# Substitutions in a minibinder against a nematode neurotrophic factor homolog

A phenylalanine, set in a helix beside a tyrosine, is the most distinctive residue of the site examined here. The target is the mesencephalic astrocyte-derived neurotrophic factor homolog of Caenorhabditis elegans, and the designs are a ranked series of variants of a 93-residue minibinder. All structures and binding changes are computed, not measured in the laboratory.

Target: AAPQCEVCKKVLDDVMAKVPAGDKSKPDAIGKVIREHCETTRNKENKFCFYIGALPESATSIMNEVTKPLSWSMPTEKVCLEKLKGKDAQICELKYDKPLDWKTIDLKKMRVKELKNILGEWGEVCKGCTEKAELIKRIEELKPKYVKEEL

Starting design: QTEDDKERRRKVLEKIIEFAKKNKNLDPKIKIKIKILIILVGLYAAANDDKEEKILEKIIKELLKELQRLGERLGDTKVINFMRRVFFDLFRN

The predicted pose of the binder on its target:
Amino acid sequence: AAPQCEVCKKVLDDVMAKVPAGDKSKPDAIGKVIREHCETTRNKENKFCFYIGALPESATSIMNEVTKPLSWSMPTEKVCLEKLKGKDAQICELKYDKPLDWKTIDLKKMRVKELKNILGEWGEVCKGCTEKAELIKRIEELKPKYVKEEL
Amino acid sequence: QTEDDKERRRKVLEKIIEFAKKNKNLDPKIKIKIKILIILVGLYAAANDDKEEKILEKIIKELLKELQRLGERLGDTKVINFMRRVFFDLFRN
């Protein structure tokens, strides 16, 4: 079975790796790192961040339900499953998209949205692109940089 | 980009309508605000004027925040979670 709450666990693990050792028992310090980390997130991780109220314009927040158990040294998976799932079931339903199989994909058969997502995942843009073929060309140019050739 | 935005907004509108159909036992105050939300998002999806679009965006954001706070006050987590999702889908994408 797929890991439960995979996006939640990944984000909180990344955050706790960034929290200085002397601050790991301090909810406010953890919260500051969460908010800073969340500013750089994209896609599903950004959605997780919004759902817990770590981003601007959130009207409601459950940040205390995240920072307090983390400050008690609760494992991140347990925080996700036992503290957050009950507050908003959608938090644990967030899942990463499956990886593209670069050996078998045909960029010409993909939708424009999917092509833009590839570039977005790499942090790249296609300046002045108005046609699908231009997106494909840009992706092909960048492929050696981001995709391992061995396979 | 404007055409992609309009399609996204129409898809969100469809989700709001479906939510209202599936949740007929909501508090009357929430029901009224959802009906208003449907009208506003419909206008937002059809807007051709940048000034109109920005005004609607501001009003919709405030209504969504109000719905979240009302859901919180009434203990209706389904409303809170749905409206948070609507906000994200419309404005943070």

Each mutant is made from the current lead and compared with it. The starting design has no reliable pose, so its contacts cannot be assigned.

## E72L, R84Y and R92F

Hydrophobic side chains replace binder Glu72 in helix 3, Arg84 in helix 4 and Arg92 in the tail. Predicted binding is on par with the poor start, and no pose is established.

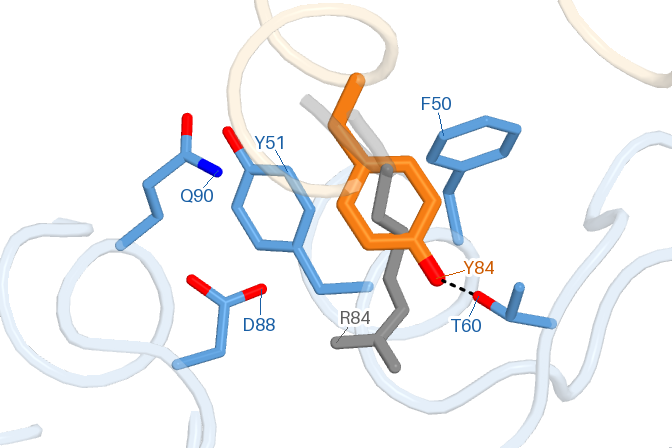
R84Y near target Phe50, Tyr51 and Asp88, with the old side chain gray, the new one orange and target residues blue. In every panel, a dashed line is a polar contact in that particular model; the description keeps to bonds found in a majority of the models.

## K65M and R85N

Binder Lys65 in helix 3 and Arg85 in helix 4 lose their positive charges. The mutant shows unchanged predicted binding, with its placement still uncertain.

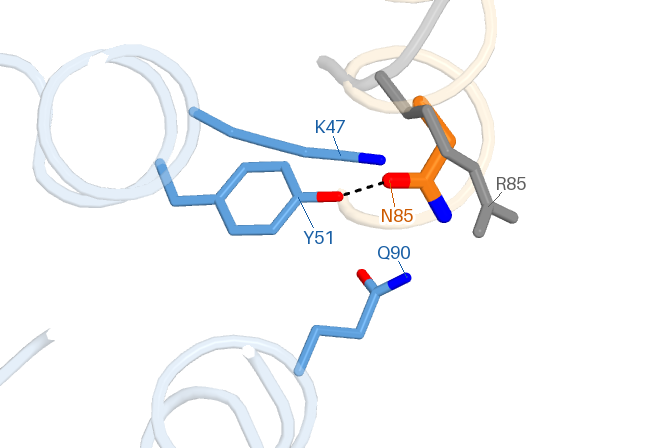
R85N near target Lys47, Tyr51 and Gln90.

## Q68K, R84V and F88Y

Binder helix 3 gains a lysine, while helix 4 gains a valine and an aromatic hydroxyl. According to the prediction, the binder holds the target no better or worse.

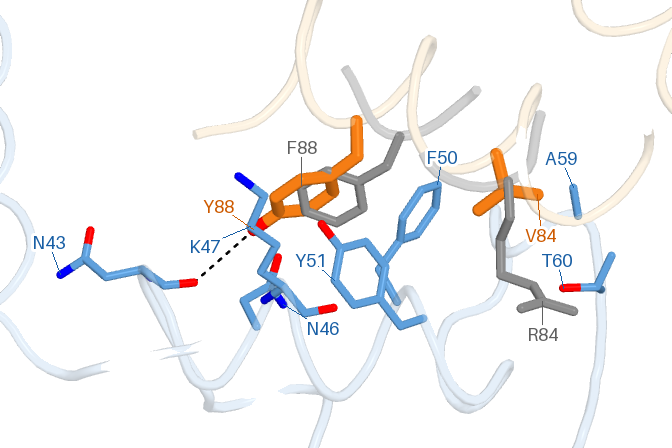
F88Y and R84V near target Phe50, Tyr51 and Thr60.

## R84M and D89R

In binder helix 4, Arg84 turns hydrophobic and Asp89 reverses charge. This leaves an equally poor predicted binder.

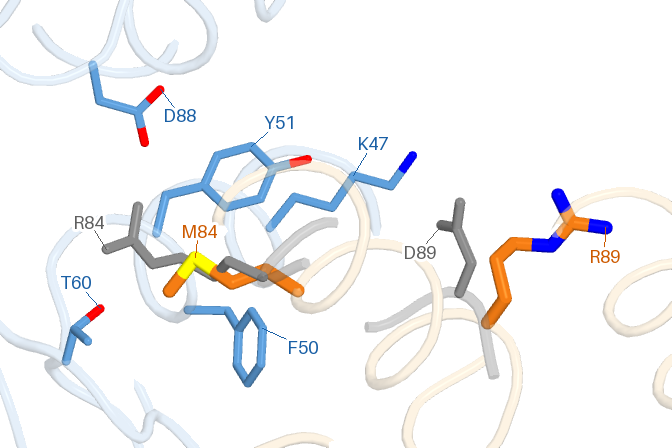
R84M and D89R near target Lys47, Phe50 and Asp88.

## N81K, F88Y and R92D

Binder helix 4 gains a positive charge and a hydroxyl, and the tail turns acidic. Computed binding stays level with the start.

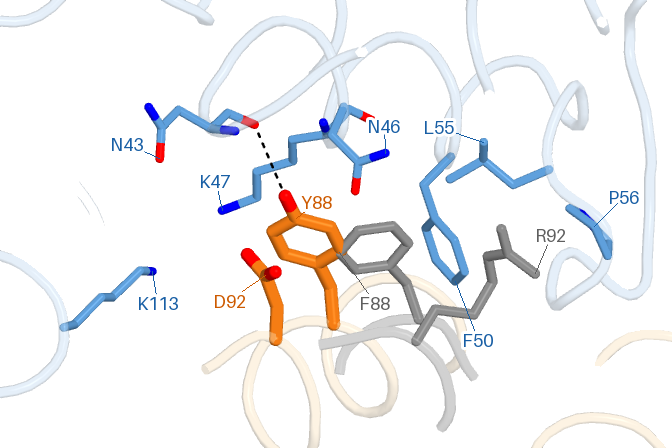
F88Y and R92D near target Asn46, Lys47 and Phe50.

## K65W, R85D and F87N

Binder Lys65 becomes a bulky aromatic, Arg85 reverses charge and Phe87 in helix 4 loses its ring. The mutant shows no change in modelled binding.

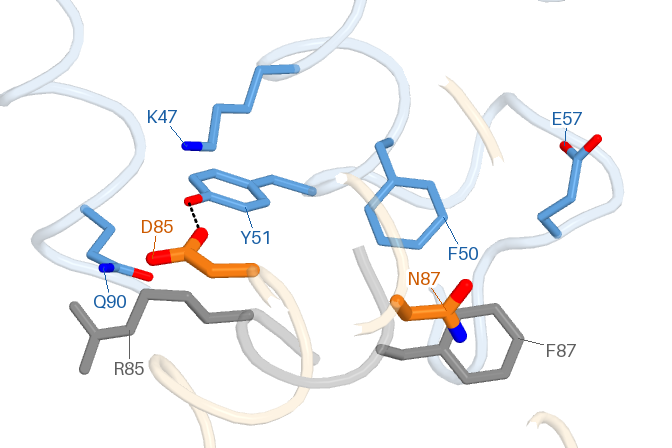
R85D and F87N near target Phe50, Glu57 and Gln90.

## N81D, F87I and F88E

Binder helix 4 gains two acids and loses both adjacent phenylalanines. The prediction has it holding the target no better or worse. Its contacts are unknown.

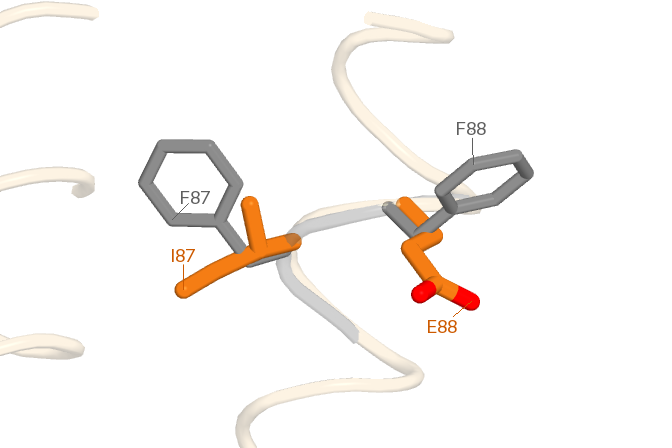
F88E and F87I, with the old binder laid onto the new pose and no target residue close enough to draw.

## D4G, R85S and R92I

The binder sheds charges from helix 1, helix 4 and the tail. It is expected to bind just as poorly, and its pose remains unresolved.

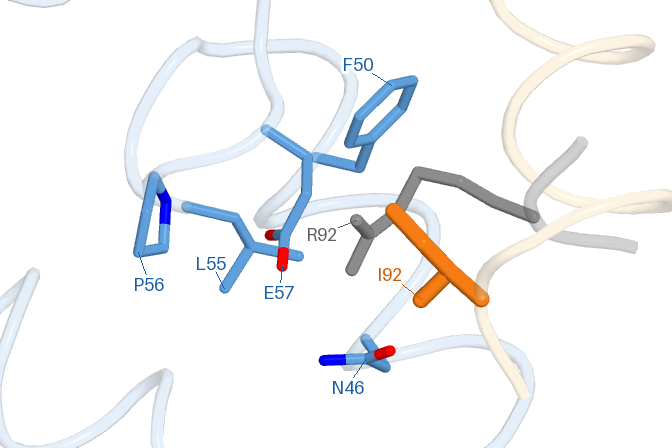
R92I near target Asn46, Phe50 and Glu57.

## F87W and R92V

Binder Phe87 takes a larger ring, and Arg92 becomes short and hydrophobic. Predicted binding matches that of the start.

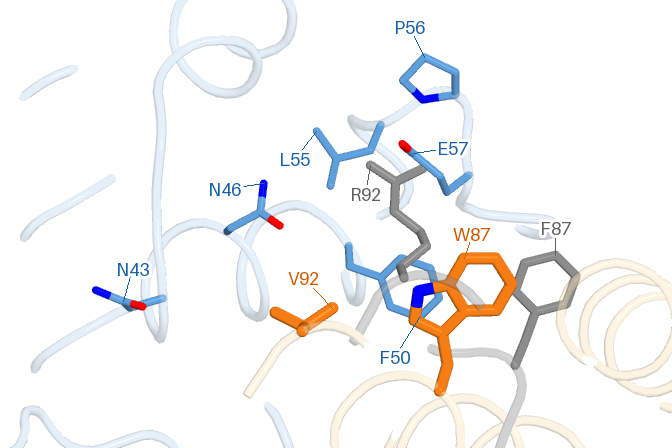
F87W and R92V near target Phe50, Leu55 and Glu57.

## Q1D, R84N and R92V

The binder's first residue becomes acidic, and Arg84 and Arg92 become neutral. The mutant shows unchanged computed binding, so the starting design remains the current lead.

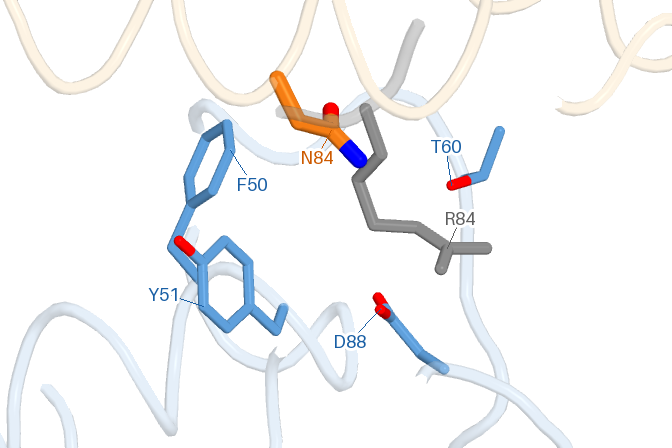
R84N near target Phe50, Tyr51 and Asp88.

## R8D and F88A

Binder Arg8 in helix 1 reverses charge, and Phe88 shrinks to alanine. According to the prediction, the binder is far better at holding the target, and it becomes the current lead.

Asp8 forms salt bridges with target Arg111 and Lys113, while Ala88 rests against target Lys47, Phe50 and Tyr51. The acid probably turns repulsion into attraction, and the methyl group may let helix 4 approach where Phe, Tyr or Glu would crowd it. Neither substitution is tested alone.

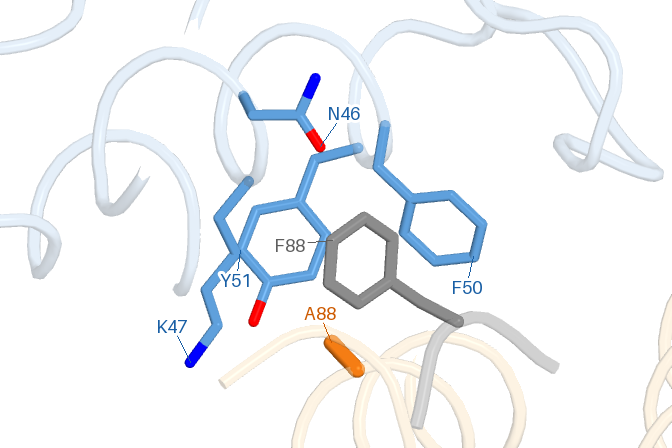
F88A near target Lys47, Phe50 and Tyr51.

## D8H, E72Q and R85V

Binder Asp8 pairs with target Arg111 and Lys113, Glu72 touches target Thr60, and Arg85 hydrogen-bonds to target Gln90. Replacing all three leaves a far weaker predicted binder, which is set aside.

No reliable pose remains. Loss of the acid at position 8 is a plausible cause, although the other substitutions may contribute. Ala88 is not enough to preserve the modelled interface.

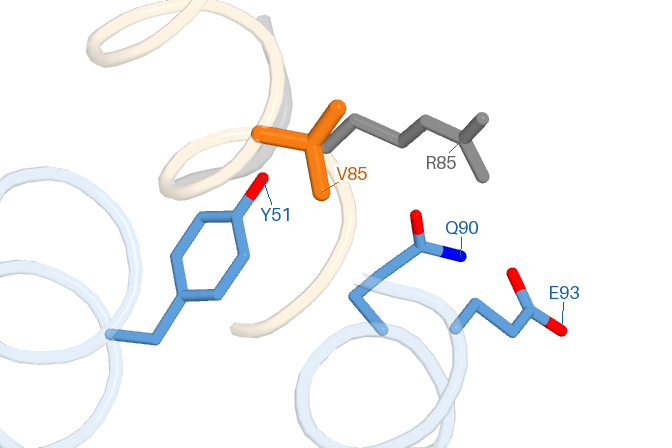
R85V near target Tyr51, Gln90 and Glu93.

## D5E, F87Y and R92L

Binder Asp5 in helix 1 grazes target Arg111, and Phe87 lies against target Phe50 and Glu57. Arg92 touches target Phe50, hydrogen-bonds to target Asn46 and pairs with target Glu57. Predicted binding after the substitutions is better than that of the current lead, and all three carry forward.

Glu5 and Tyr87 keep their predecessors' contacts. Leu92 gives up the polar bonds and settles against target Lys47 and Phe50, while binder Lys61 loses its salt bridge to target Glu57. Leucine may suit the ring and the lysine's hydrocarbon stem, but its contribution is not isolated.

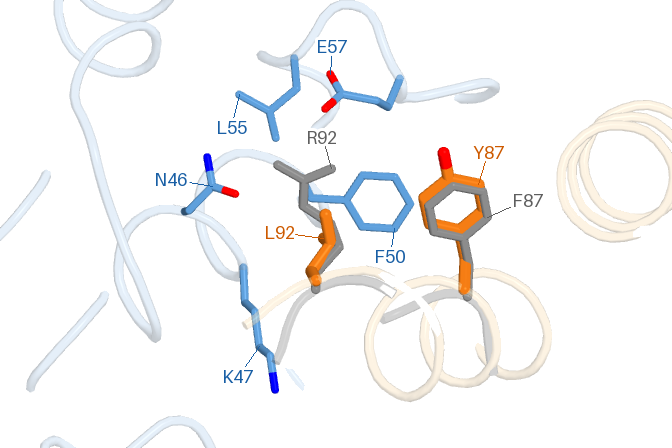
R92L and F87Y near target Lys47, Phe50 and Glu57.

## K65W, Y87W and N93T

Tryptophans replace binder Lys65, which touches target Ala59, and Tyr87, which meets target Phe50 and Glu57. Threonine replaces terminal Asn93, which contacts target Lys113. The mutant shows poorer predicted binding and is dropped.

Trp65 adds a hydrogen bond to the target Glu57 backbone and Trp87 keeps the same partners, but Thr93 only brushes the target. Despite new polar contacts elsewhere, binder Ala88 loses target Phe50 and binder Gln68 loses its bond to target Thr60. The larger rings may shift how the helices sit.

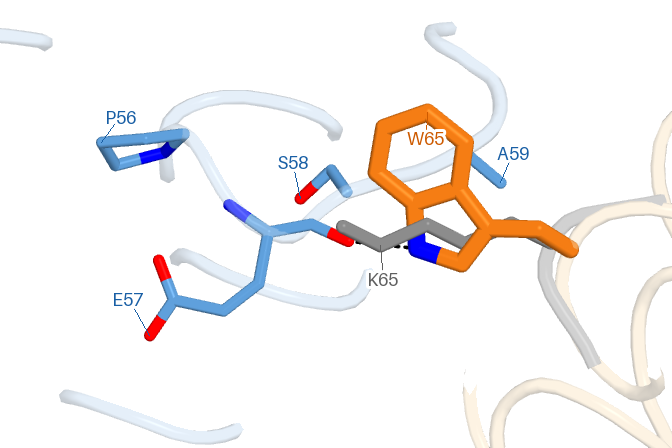
K65W near target Glu57 and Ala59.

## V41Y and N81P

Binder Val41 in helix 2 has no persistent target contact. Asn81 touches target Asp88 and hydrogen-bonds to target Gln90 and the target Lys87 backbone. According to the prediction, the substitutions make the binder slightly worse at holding the target, and neither is kept.

Tyr41 gains no steady contact, and Pro81 retains only the backbone bond to target Gln90. Binder Asp4 also shifts from target Arg111 to Val112. Losing the asparagine's side-chain contacts may explain the small decline.

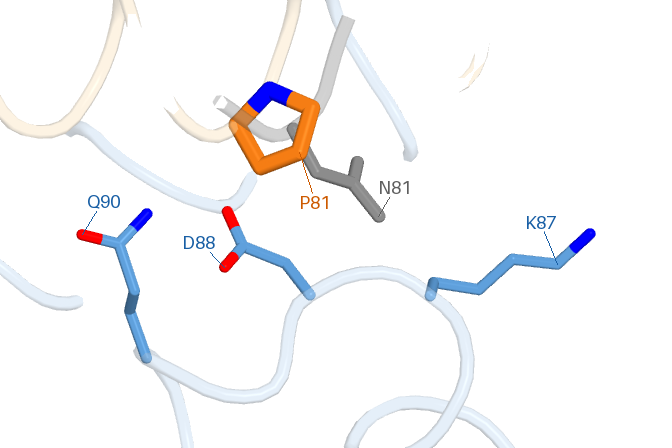
N81P near target Lys87, Asp88 and Gln90.

## Y87H and L92W

Binder Tyr87 and Leu92 both touch target Phe50, along with target Glu57 and Lys47 respectively. The substitutions leave a roughly equally good predicted binder, and the current lead stands.

His87 keeps only target Phe50, whereas Trp92 additionally reaches target Leu55 and Glu57 and hydrogen-bonds to target Asn46. Binder Asp4 again moves to target Val112. Gains and losses may cancel.

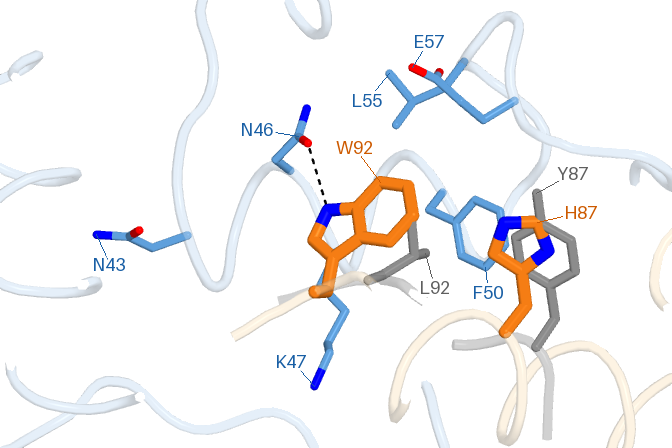
L92W and Y87H near target Asn46, Phe50 and Glu57.

## D4E, I80V and R84K

Binder Asp4 pairs with target Arg111, and Ile80 in helix 4 touches target Thr60. Arg84 lies across target Phe50 and Tyr51, with polar bonds to the target's Tyr51 backbone, Thr60 and Asp88. Computed binding after these conservative substitutions is better, making this mutant the current lead.

Glu4 bonds to the target Val112 backbone and pairs with target Lys132, while binder Glu5 gains a salt bridge to target Lys116. Val80 still touches target Thr60. Lys84 retains the arginine's contacts except the bond to that threonine, which binder Gln68 also loses. The longer acid may fit the basic patch better, though all three substitutions could contribute.

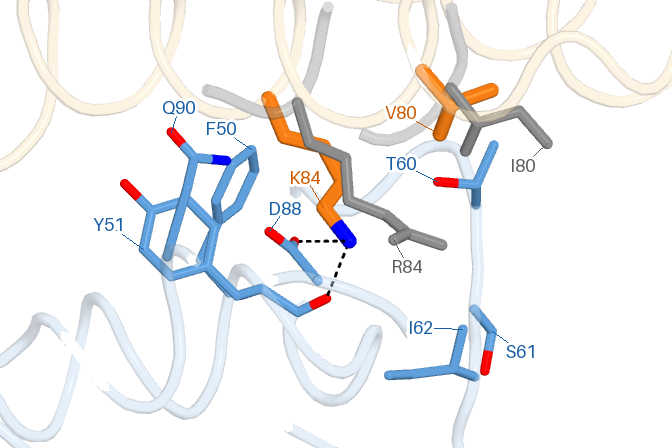
R84K and I80V near target Tyr51, Thr60 and Asp88.

## E72L and K84Y

Leucine replaces binder Glu72 beside target Thr60. Tyrosine replaces Lys84, which spans target Phe50 and Tyr51 and pairs with target Asp88. The mutant shows poorer modelled binding and is not retained.

Leu72 still touches target Thr60. Tyr84 keeps the aromatic contacts and hydrogen-bonds to target Ala59 and Thr60, but loses the salt bridge and the bond to the target Tyr51 backbone. Binder Val80 also leaves target Thr60. These losses probably outweigh the new bonds, though E72L may share responsibility.

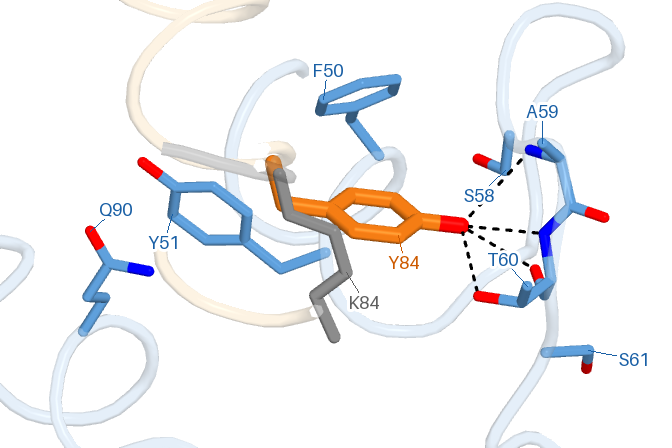
K84Y near target Phe50, Tyr51, Ala59 and Thr60.

## T2S, E72A and L92Q

Binder Thr2, near the N-terminus, skims target Val112 and Thr130. Glu72 meets target Thr60, and Leu92 lies against target Lys47 and Phe50. According to the prediction, replacing them makes the binder worse at holding the target, so the current lead stays.

Ser2 has no lasting contact, and Ala72 scarcely reaches target Thr60. Gln92 hydrogen-bonds to target Glu57, but both it and binder Lys84 lose target Phe50. Reduced packing is a likely cause, along with the lost salt bridge between binder Glu5 and target Lys116.

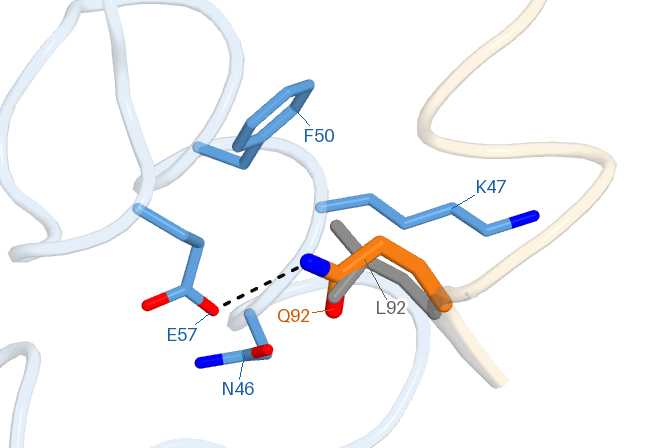
L92Q near target Lys47, Phe50 and Glu57.

## D4E, D5E, R8D, I80V, R84K, F87Y, F88A and R92L together

The best design overall carries these substitutions. Its interface is confidently modelled, and its predicted binding is far better than that of the start.

Final design: QTEEEKEDRRKVLEKIIEFAKKNKNLDPKIKIKIKILIILVGLYAAANDDKEEKILEKIIKELLKELQRLGERLGDTKVVNFMKRVYADLFLN

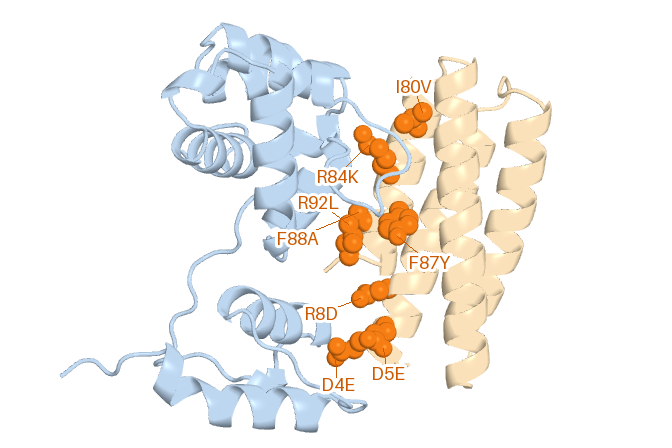
The final complex, with the target pale blue, the binder pale orange and side chains that differ from the start as orange spheres.

The predictions favor a binder that engages two regions. In helix 1, the acids Glu4, Glu5 and Asp8 pair with target Lys132, Lys116 and Arg111 respectively. Around target Phe50 and Tyr51, the favored binder has a small residue at 88, an aromatic at 87, a sizeable hydrophobic residue at 92 and a long cation at 84 that reaches target Asp88. Binder Asn81 adds hydrogen bonds, while helix 3 and Val80 support the target's loop at Ala59 and Thr60.

The predictions disfavor losing the acid at binder position 8, bulk at 88, tyrosine at 84, glutamine at 92 and paired tryptophans at 65 and 87. Because every mutant combines substitutions, each preference is an inference. Overall, the predictions favor matched charges and close packing around target Phe50 over hydrogen bonds gained at their expense.